The surface covered by this antibody Fv ran from a strand, through a loop and into a helix, and took in a few neighbouring stretches rich in polar and charged side chains. It belonged to ferrous iron transport protein A from Gammaproteobacteria. All the structures and binding effects described here were predicted by computer, not measured in a laboratory.

Target: MTISFCSLKPGESAQLVEYRDVPHDYQQHLESMGLTVGTWFCVERIAPLGDPMQIRLRGFSLGLRKQEASGLRVIKR

Starting Fv: VH: QVQLKESGPDLVQPSQTLSLTCTVSGFSVTSYGVHWVRQPPGKGLEWVGTLESGGKTNYNSALKSRLSISRDTSKNQVFLKLSSLETEDTAMYYCTRRPVWDGSENGVSYWGQGTSVTVSS VL: DIQMTQTTSSLSASLGDRVTFSCRASQDVEDELNWYQQKPDGTVKLLIFYTSNLASGVPSRFSGSGSGTDYSLTIANLEQEDFATYFCQQLVNLPYTFGSGTKLEIK

The two are predicted to dock like this:
Amino acid sequence: MTISFCSLKPGESAQLVEYRDVPHDYQQHLESMGLTVGTWFCVERIAPLGDPMQIRLRGFSLGLRKQEASGLRVIKR
Amino acid sequence: QVQLKESGPDLVQPSQTLSLTCTVSGFSVTSYGVHWVRQPPGKGLEWVGTLESGGKTNYNSALKSRLSISRDTSKNQVFLKLSSLETEDTAMYYCTRRPVWDGSENGVSYWGQGTSVTVSS
Amino acid sequence: DIQMTQTTSSLSASLGDRVTFSCRASQDVEDELNWYQQKPDGTVKLLIFYTSNLASGVPSRFSGSGSGTDYSLTIANLEQEDFATYFCQQLVNLPYTFGSGTKLEIK
Repeated sequence: MTISFCSLKPGESAQLVEYRDVPHDYQQHLESMGLTVGTWFCVERIAPLGDPMQIRLRGFSLGLRKQEASGLRVIKR
Repeated sequence: QVQLKESGPDLVQPSQTLSLTCTVSGFSVTSYGVHWVRQPPGKGLEWVGTLESGGKTNYNSALKSRLSISRDTSKNQVFLKLSSLETEDTAMYYCTRRPVWDGSENGVSYWGQGTSVTVSS
Repeated sequence: DIQMTQTTSSLSASLGDRVTFSCRASQDVEDELNWYQQKPDGTVKLLIFYTSNLASGVPSRFSGSGSGTDYSLTIANLEQEDFATYFCQQLVNLPYTFGSGTKLEIK
């Protein structure tokens, strides 16, 4: 079942399945960091107000703000 | 400056196809998605569909069987076609760009002024 | 589809008042909730995006709050230009549905 990236909780793993209505340049930026459709990642932490979300993929951490990542659709493990 | 402007016929007949154009300046339709929203007289806003920057379409399920959204990237235009028109399709039609947070245009959403379409015999 | 409910169709208020608009979603919308102002001539502008972020050029007397399924827009110290119709919209799931709107009228 596909859900929003923004609904994930710390410790959960998910696979990116779609970039939905994401600005072209921001999608290219995330893809250059290795976050491509089909990539698995794990949520490491979320700041107390729910933003930013820190994820781990391919051996490094990436911080995402929810408004920047609102179009990322995922399948939770 | 960013501008979206809707154009098309103001009066069409039932069973015909509505064709609207959104002419965009100030950004490329390949960089940002364009949404169509409509508002029947005296009623609320209804999301119609989106053409995403990469060319993918998403349609409101209520309209999907009659709806086609496309673009001409060389003219920087987005098109809405709605077939098998009914009187309930009478509405103000808007094209808009969803607000984004990318560091350059934080918290800005652009709406066209709208174009009025009446479906009547 | 996610239903967005604005149960109050109109509010009456006076200049200088504080008013609050409510918007309820049929399921969690993950703070992906915008507020819009529509003037009588049909022009629409964004006020608040992602629940609480003030759009560019919008006066600080506007604020947004909420989480999960319950969201609010507040206007403090009403001014003449604030008498308009206010819509919420969720952007978490397709179709990106709007609330039915609440019209703010001068008392």

Numbering runs sequentially along each chain, without an antibody numbering scheme. Antibody residues are marked VH or VL, and the rest are the target's. At the start, VH covered the target from Glu18 to His24, VL reached Ser4, Ser7, Arg20 and Arg73, and both met the region from Lys66 to Ser70. Each design was compared with the baseline, the best design up to that point.

The first design put glutamine in place of VH Ser31, in CDR-H1, and predicted affinity rose. Serine had offered only a backbone hydrogen bond to His24. Glutamine kept it, lay against His24 and Asp25, and hydrogen-bonded to the backbone of Asp25. Its longer polar side chain apparently reached a part of the helix that serine could not. This became the baseline.

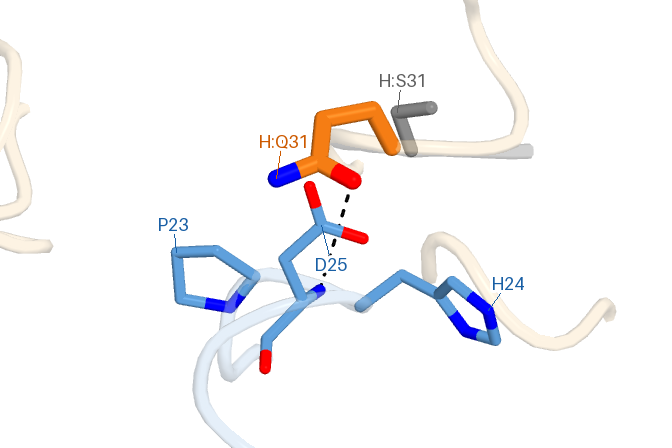
Glutamine in place of VH Ser31 near Pro23, His24 and Asp25, with the old side chain gray, the new one orange and target residues blue. The close-ups each come from a single predicted structure, whose polar contacts are dashed; the discussion ignores those that don't recur across predictions.

With asparagine in place of VH Tyr32 and methionine in place of the framework residue VL Phe49, predicted binding was greatly reduced. The tyrosine had rested on Pro23 and the phenylalanine on Gln67, but the variant could not be placed reliably on the target. Losing these flat aromatic surfaces may have been costly, though neither change could be blamed individually.

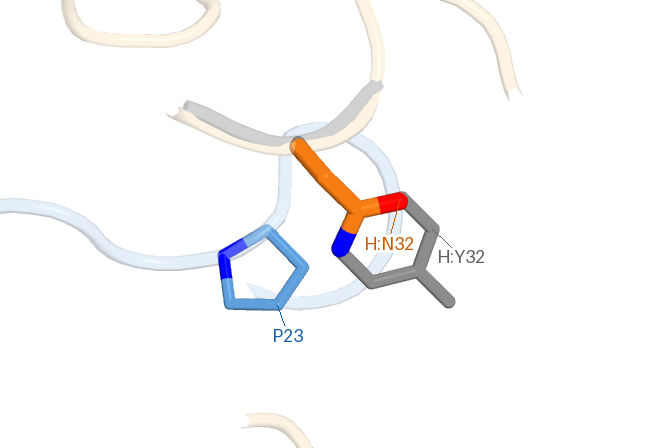
Asparagine in place of VH Tyr32 beside Pro23, overlaid on the earlier complex.

Tyrosine in place of VL Phe49, together with histidine in place of VL Leu94 in CDR-L3, lowered predicted affinity. The tyrosine only grazed Gln67, while histidine still lay against Arg20. VL Asn93 gained a hydrogen bond to Arg20, but VH Arg98 lost its bond to Ser70, and VH Glu52 and VH Trp101 lost contact with Arg20 and Arg65, respectively. The pair seemed to unsettle the wider interface and was dropped.

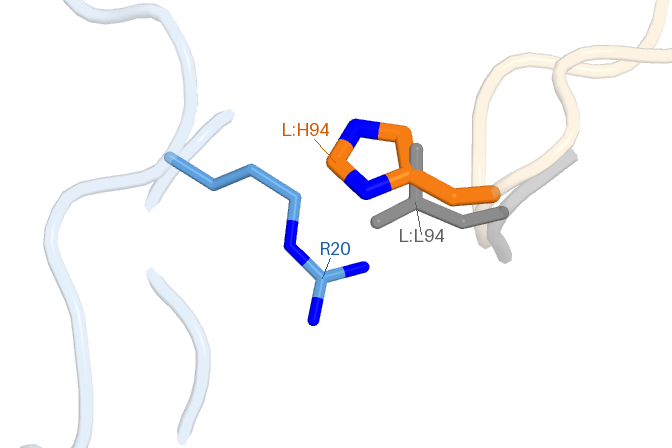
Histidine in place of VL Leu94 beside Arg20.

Next came phenylalanine in place of VH Val100, in CDR-H3, and predicted binding improved. Both residues sat against Pro23, and VH Trp101 lost its contact with Arg65, so the contacts alone did not explain the gain. An aromatic face may simply cover a proline ring better than valine does. The change was carried forward.

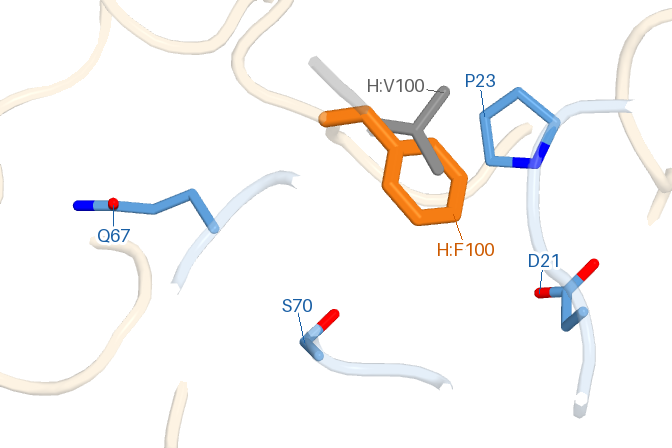
Phenylalanine in place of VH Val100 among Asp21, Pro23, Gln67 and Ser70.

Histidine in place of VH Glu52, in CDR-H2, was combined with tryptophan in place of VL Leu94. Predicted affinity fell steeply. Glutamate had fitted against Arg20 and Asp21 and hydrogen-bonded to the Asp21 backbone, while leucine also touched Arg20. No trustworthy complex emerged with the rings installed. Crowding around Arg20 was one possible cause, but this design could not separate the two changes.

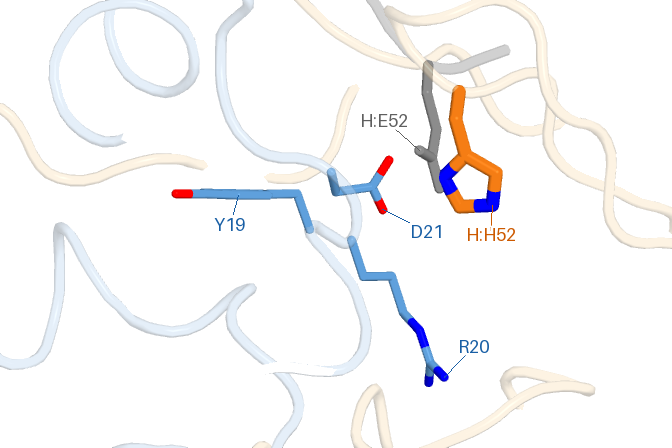
Histidine in place of VH Glu52 near Tyr19, Arg20 and Asp21.

A design with glutamine in place of VH Trp101 and asparagine in place of VL Glu30, in CDR-L1, raised predicted affinity. Tryptophan had leaned on Gln67, whereas glutamine only brushed Gln67 and Glu68. Asparagine kept the glutamate's contact with Ser7 but lost its hydrogen bond to the Ser4 backbone. These thinner contacts did not account for the result, although smaller, neutral polar groups might suit such a polar surface. Both changes entered the baseline.

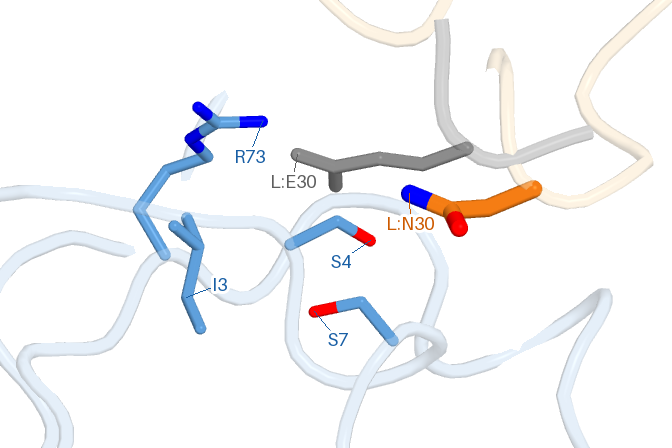
Asparagine in place of VL Glu30 near Ile3, Ser4, Ser7 and Arg73.

Isoleucine in place of VL Asn93, in CDR-L3, reduced predicted binding. Asparagine had hydrogen-bonded to Arg73, a natural partner for an amide oxygen. Isoleucine's side chain has no such acceptor and made no lasting contact with the target, which probably explained the loss. Asparagine stayed.

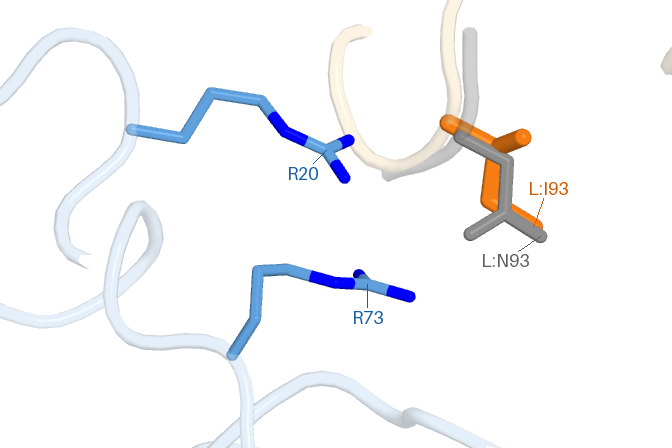
Isoleucine in place of VL Asn93 near Arg20 and Arg73.

Glycine in place of VH Ser53, in CDR-H2, made predicted affinity fall. Serine's hydrogen bond to the Val22 backbone disappeared, and glycine made no consistent contact. VH Phe100 also lost a contact with Tyr26, and VL Glu32 its bond to Ser4. New hydrogen bonds from VH Gln31 to Asp25, VH Lys56 to the Tyr19 backbone and VH Arg98 to Ser70 evidently did not compensate. The small hydroxyl may have helped seat the loop, and serine was retained.

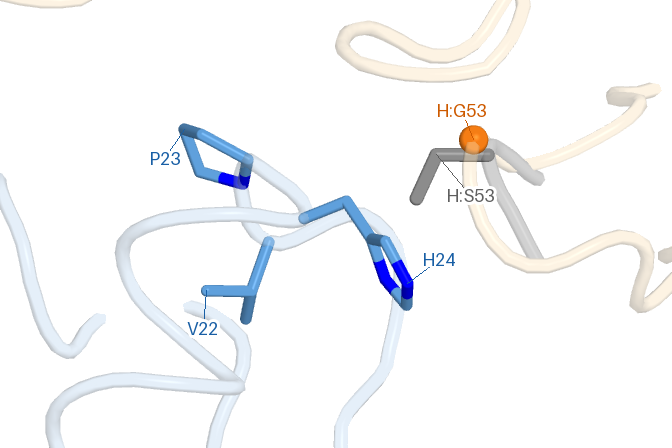
Glycine in place of VH Ser53 near Val22, Pro23 and His24.

With asparagine in place of both VH Thr30 and VL Glu32, predicted binding was improved. At VH position 30, old and new residues alike only skimmed His24. The VL glutamate had hydrogen-bonded to Ser4 and lain against Ser70, whereas asparagine kept just a faint touch on Ser70. The contacts offered no clear reason for the gain. Shedding a charge that had no salt bridge to the target might have helped, but the credit belonged to the pair, which formed the new baseline.

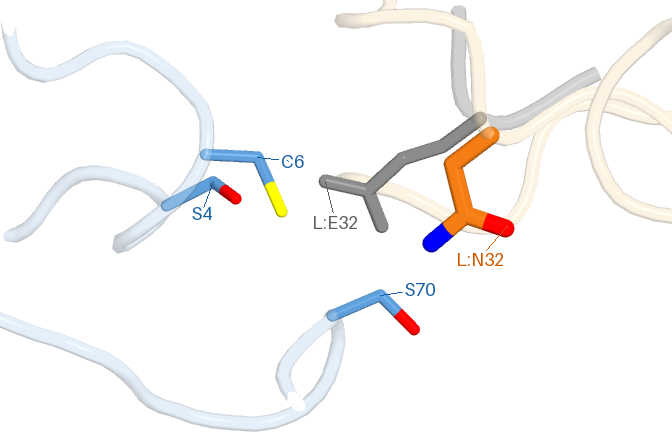
Asparagine in place of VL Glu32 near Ser4, Cys6 and Ser70.

Arginine in place of VH Ser53, with phenylalanine in place of VL Leu94, sharply reduced predicted binding. Arginine preserved the bond to the Val22 backbone, stretched across Pro23 and His24, and hydrogen-bonded to Gln27. Phenylalanine stayed against Arg20. However, VH Gln31 traded its contact and backbone bond with Asp25 for contact with His24. The long arginine may have displaced that glutamine, though the phenylalanine could also have been responsible. Neither was kept.

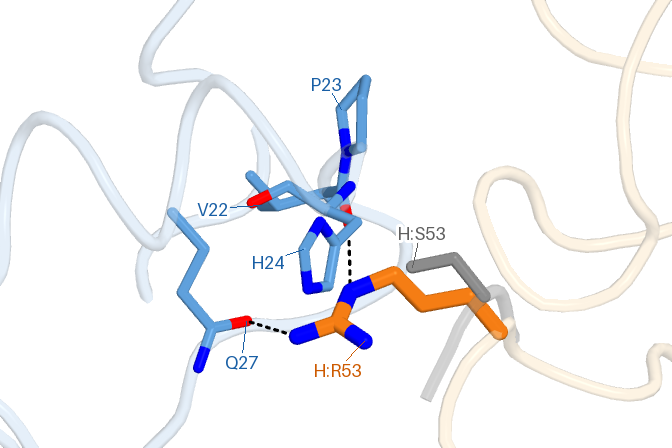
Arginine in place of VH Ser53 near Val22, Pro23, His24 and Gln27.

Glutamine in place of VH Glu52 and alanine in place of VH Pro99, in CDR-H3, left predicted binding essentially unchanged. Glutamine preserved the contacts with Arg20 and Asp21, hydrogen bond included, while removing a negative charge close to Glu18. Where proline had scarcely reached Gln67, alanine bonded to it through the backbone. VH Gln31 gained contact with His24, but VH Phe100 came away from Tyr26 and Glu68. Gains and losses may have cancelled, and the baseline stood.

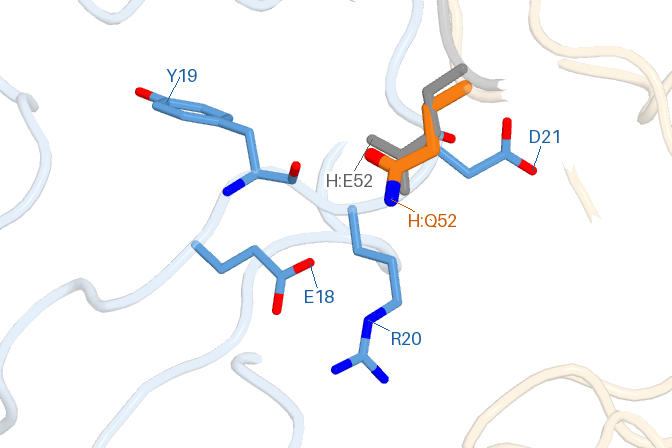
Glutamine in place of VH Glu52 near Glu18, Tyr19, Arg20 and Asp21.

Histidine in place of VH Tyr32 made little difference to predicted affinity. It rested on Pro23 as tyrosine had, suggesting that a smaller aromatic ring could do the same job. Tyrosine remained in the baseline.

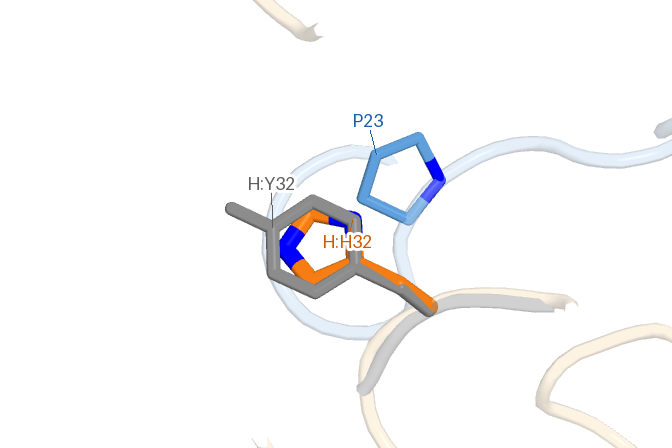
Histidine in place of VH Tyr32 beside Pro23.

Lysine in place of VL Asn93 and arginine in place of VL Tyr96, both in CDR-L3, brought a large fall in predicted affinity. Asparagine had bonded to Arg73 and tyrosine had lightly touched Arg20, but the variant gave no dependable binding arrangement. Adding positive charges beside the target's arginines plausibly caused repulsion, although each change's share was unknown.

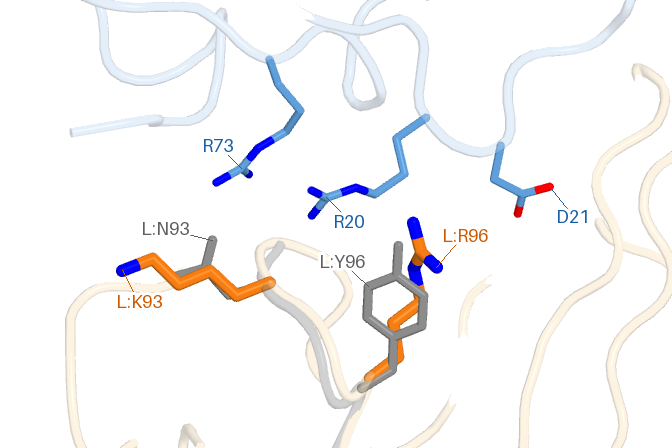
Arginine in place of VL Tyr96 and lysine in place of VL Asn93, overlaid on the earlier complex near Arg20, Asp21 and Arg73.

Histidine in place of VH Glu52, this time alone, severely reduced predicted binding. Again the antibody could not be positioned with confidence, so this change might have sufficed to spoil the earlier pairing with tryptophan. Since glutamine had been tolerated alongside another change, lost charge was an unlikely explanation. More probably, the rigid ring could not match a flexible side chain's fit against Arg20 and the Asp21 backbone.

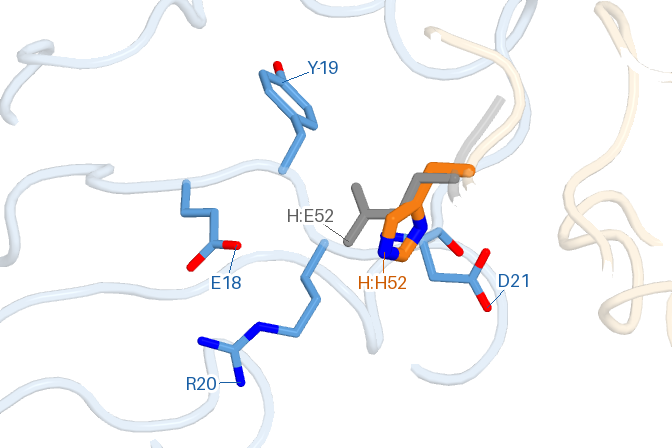
Histidine in place of VH Glu52, overlaid on the earlier complex near Glu18, Tyr19, Arg20 and Asp21.

With histidine in place of VL Phe49, predicted binding held about level. Either ring lay against Gln67, so this spot seemed to accept a more polar flat side chain. Phenylalanine was kept.

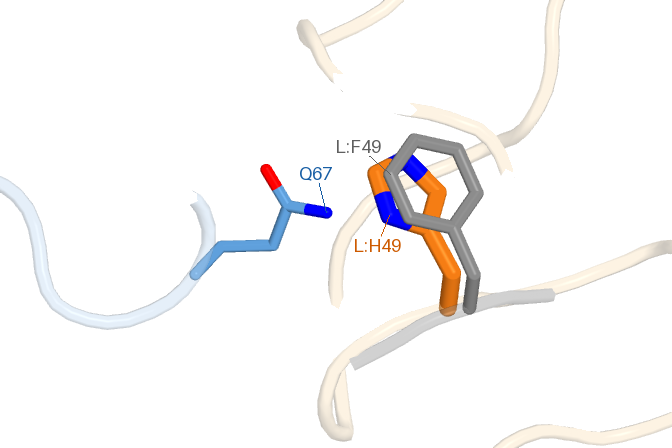
Histidine in place of VL Phe49 beside Gln67.

The best design overall was therefore the baseline carrying VH Asn30, Gln31, Phe100 and Gln101, with VL Asn30 and Asn32. Its predicted binding was far better than that of the starting Fv, and its interface was modelled with confidence.

Final Fv: VH: QVQLKESGPDLVQPSQTLSLTCTVSGFSVNQYGVHWVRQPPGKGLEWVGTLESGGKTNYNSALKSRLSISRDTSKNQVFLKLSSLETEDTAMYYCTRRPFQDGSENGVSYWGQGTSVTVSS VL: DIQMTQTTSSLSASLGDRVTFSCRASQDVNDNLNWYQQKPDGTVKLLIFYTSNLASGVPSRFSGSGSGTDYSLTIANLEQEDFATYFCQQLVNLPYTFGSGTKLEIK

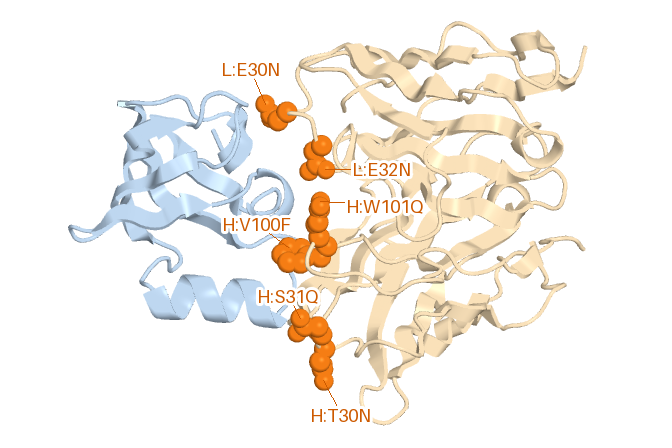
The final complex, with the target pale blue, the antibody pale orange and side chains that differ from the start shown as orange spheres.

On this target, the predictions favored close coverage of the stretch from Glu18 to Tyr26. That meant aromatic rings at VH 32 and VH 100 over Pro23, glutamine at VH 31 reaching Asp25, and a small serine at VH 53 bonding to the Val22 backbone. VH 52 suited glutamate, and probably glutamine, against Arg20 and Asp21. The final model also held Asp21 with VH His35 and a salt bridge from VH Arg98, and paired Glu18 with VH Lys56, though these positions were never varied.

Elsewhere, the predictions favored asparagine at VL 93 for Arg73 and accepted phenylalanine or histidine at VL 49 against Gln67. Neutral amides did well at VH 30, VH 101, VL 30 and VL 32, although they were only tested in pairs. The changes to avoid were histidine at VH 52, glycine at VH 53, isoleucine at VL 93 and paired positive charges facing Arg20 and Arg73. Leucine remained the safer choice at VL 94, since every design with a ring there had lower predicted affinity, albeit always alongside another change.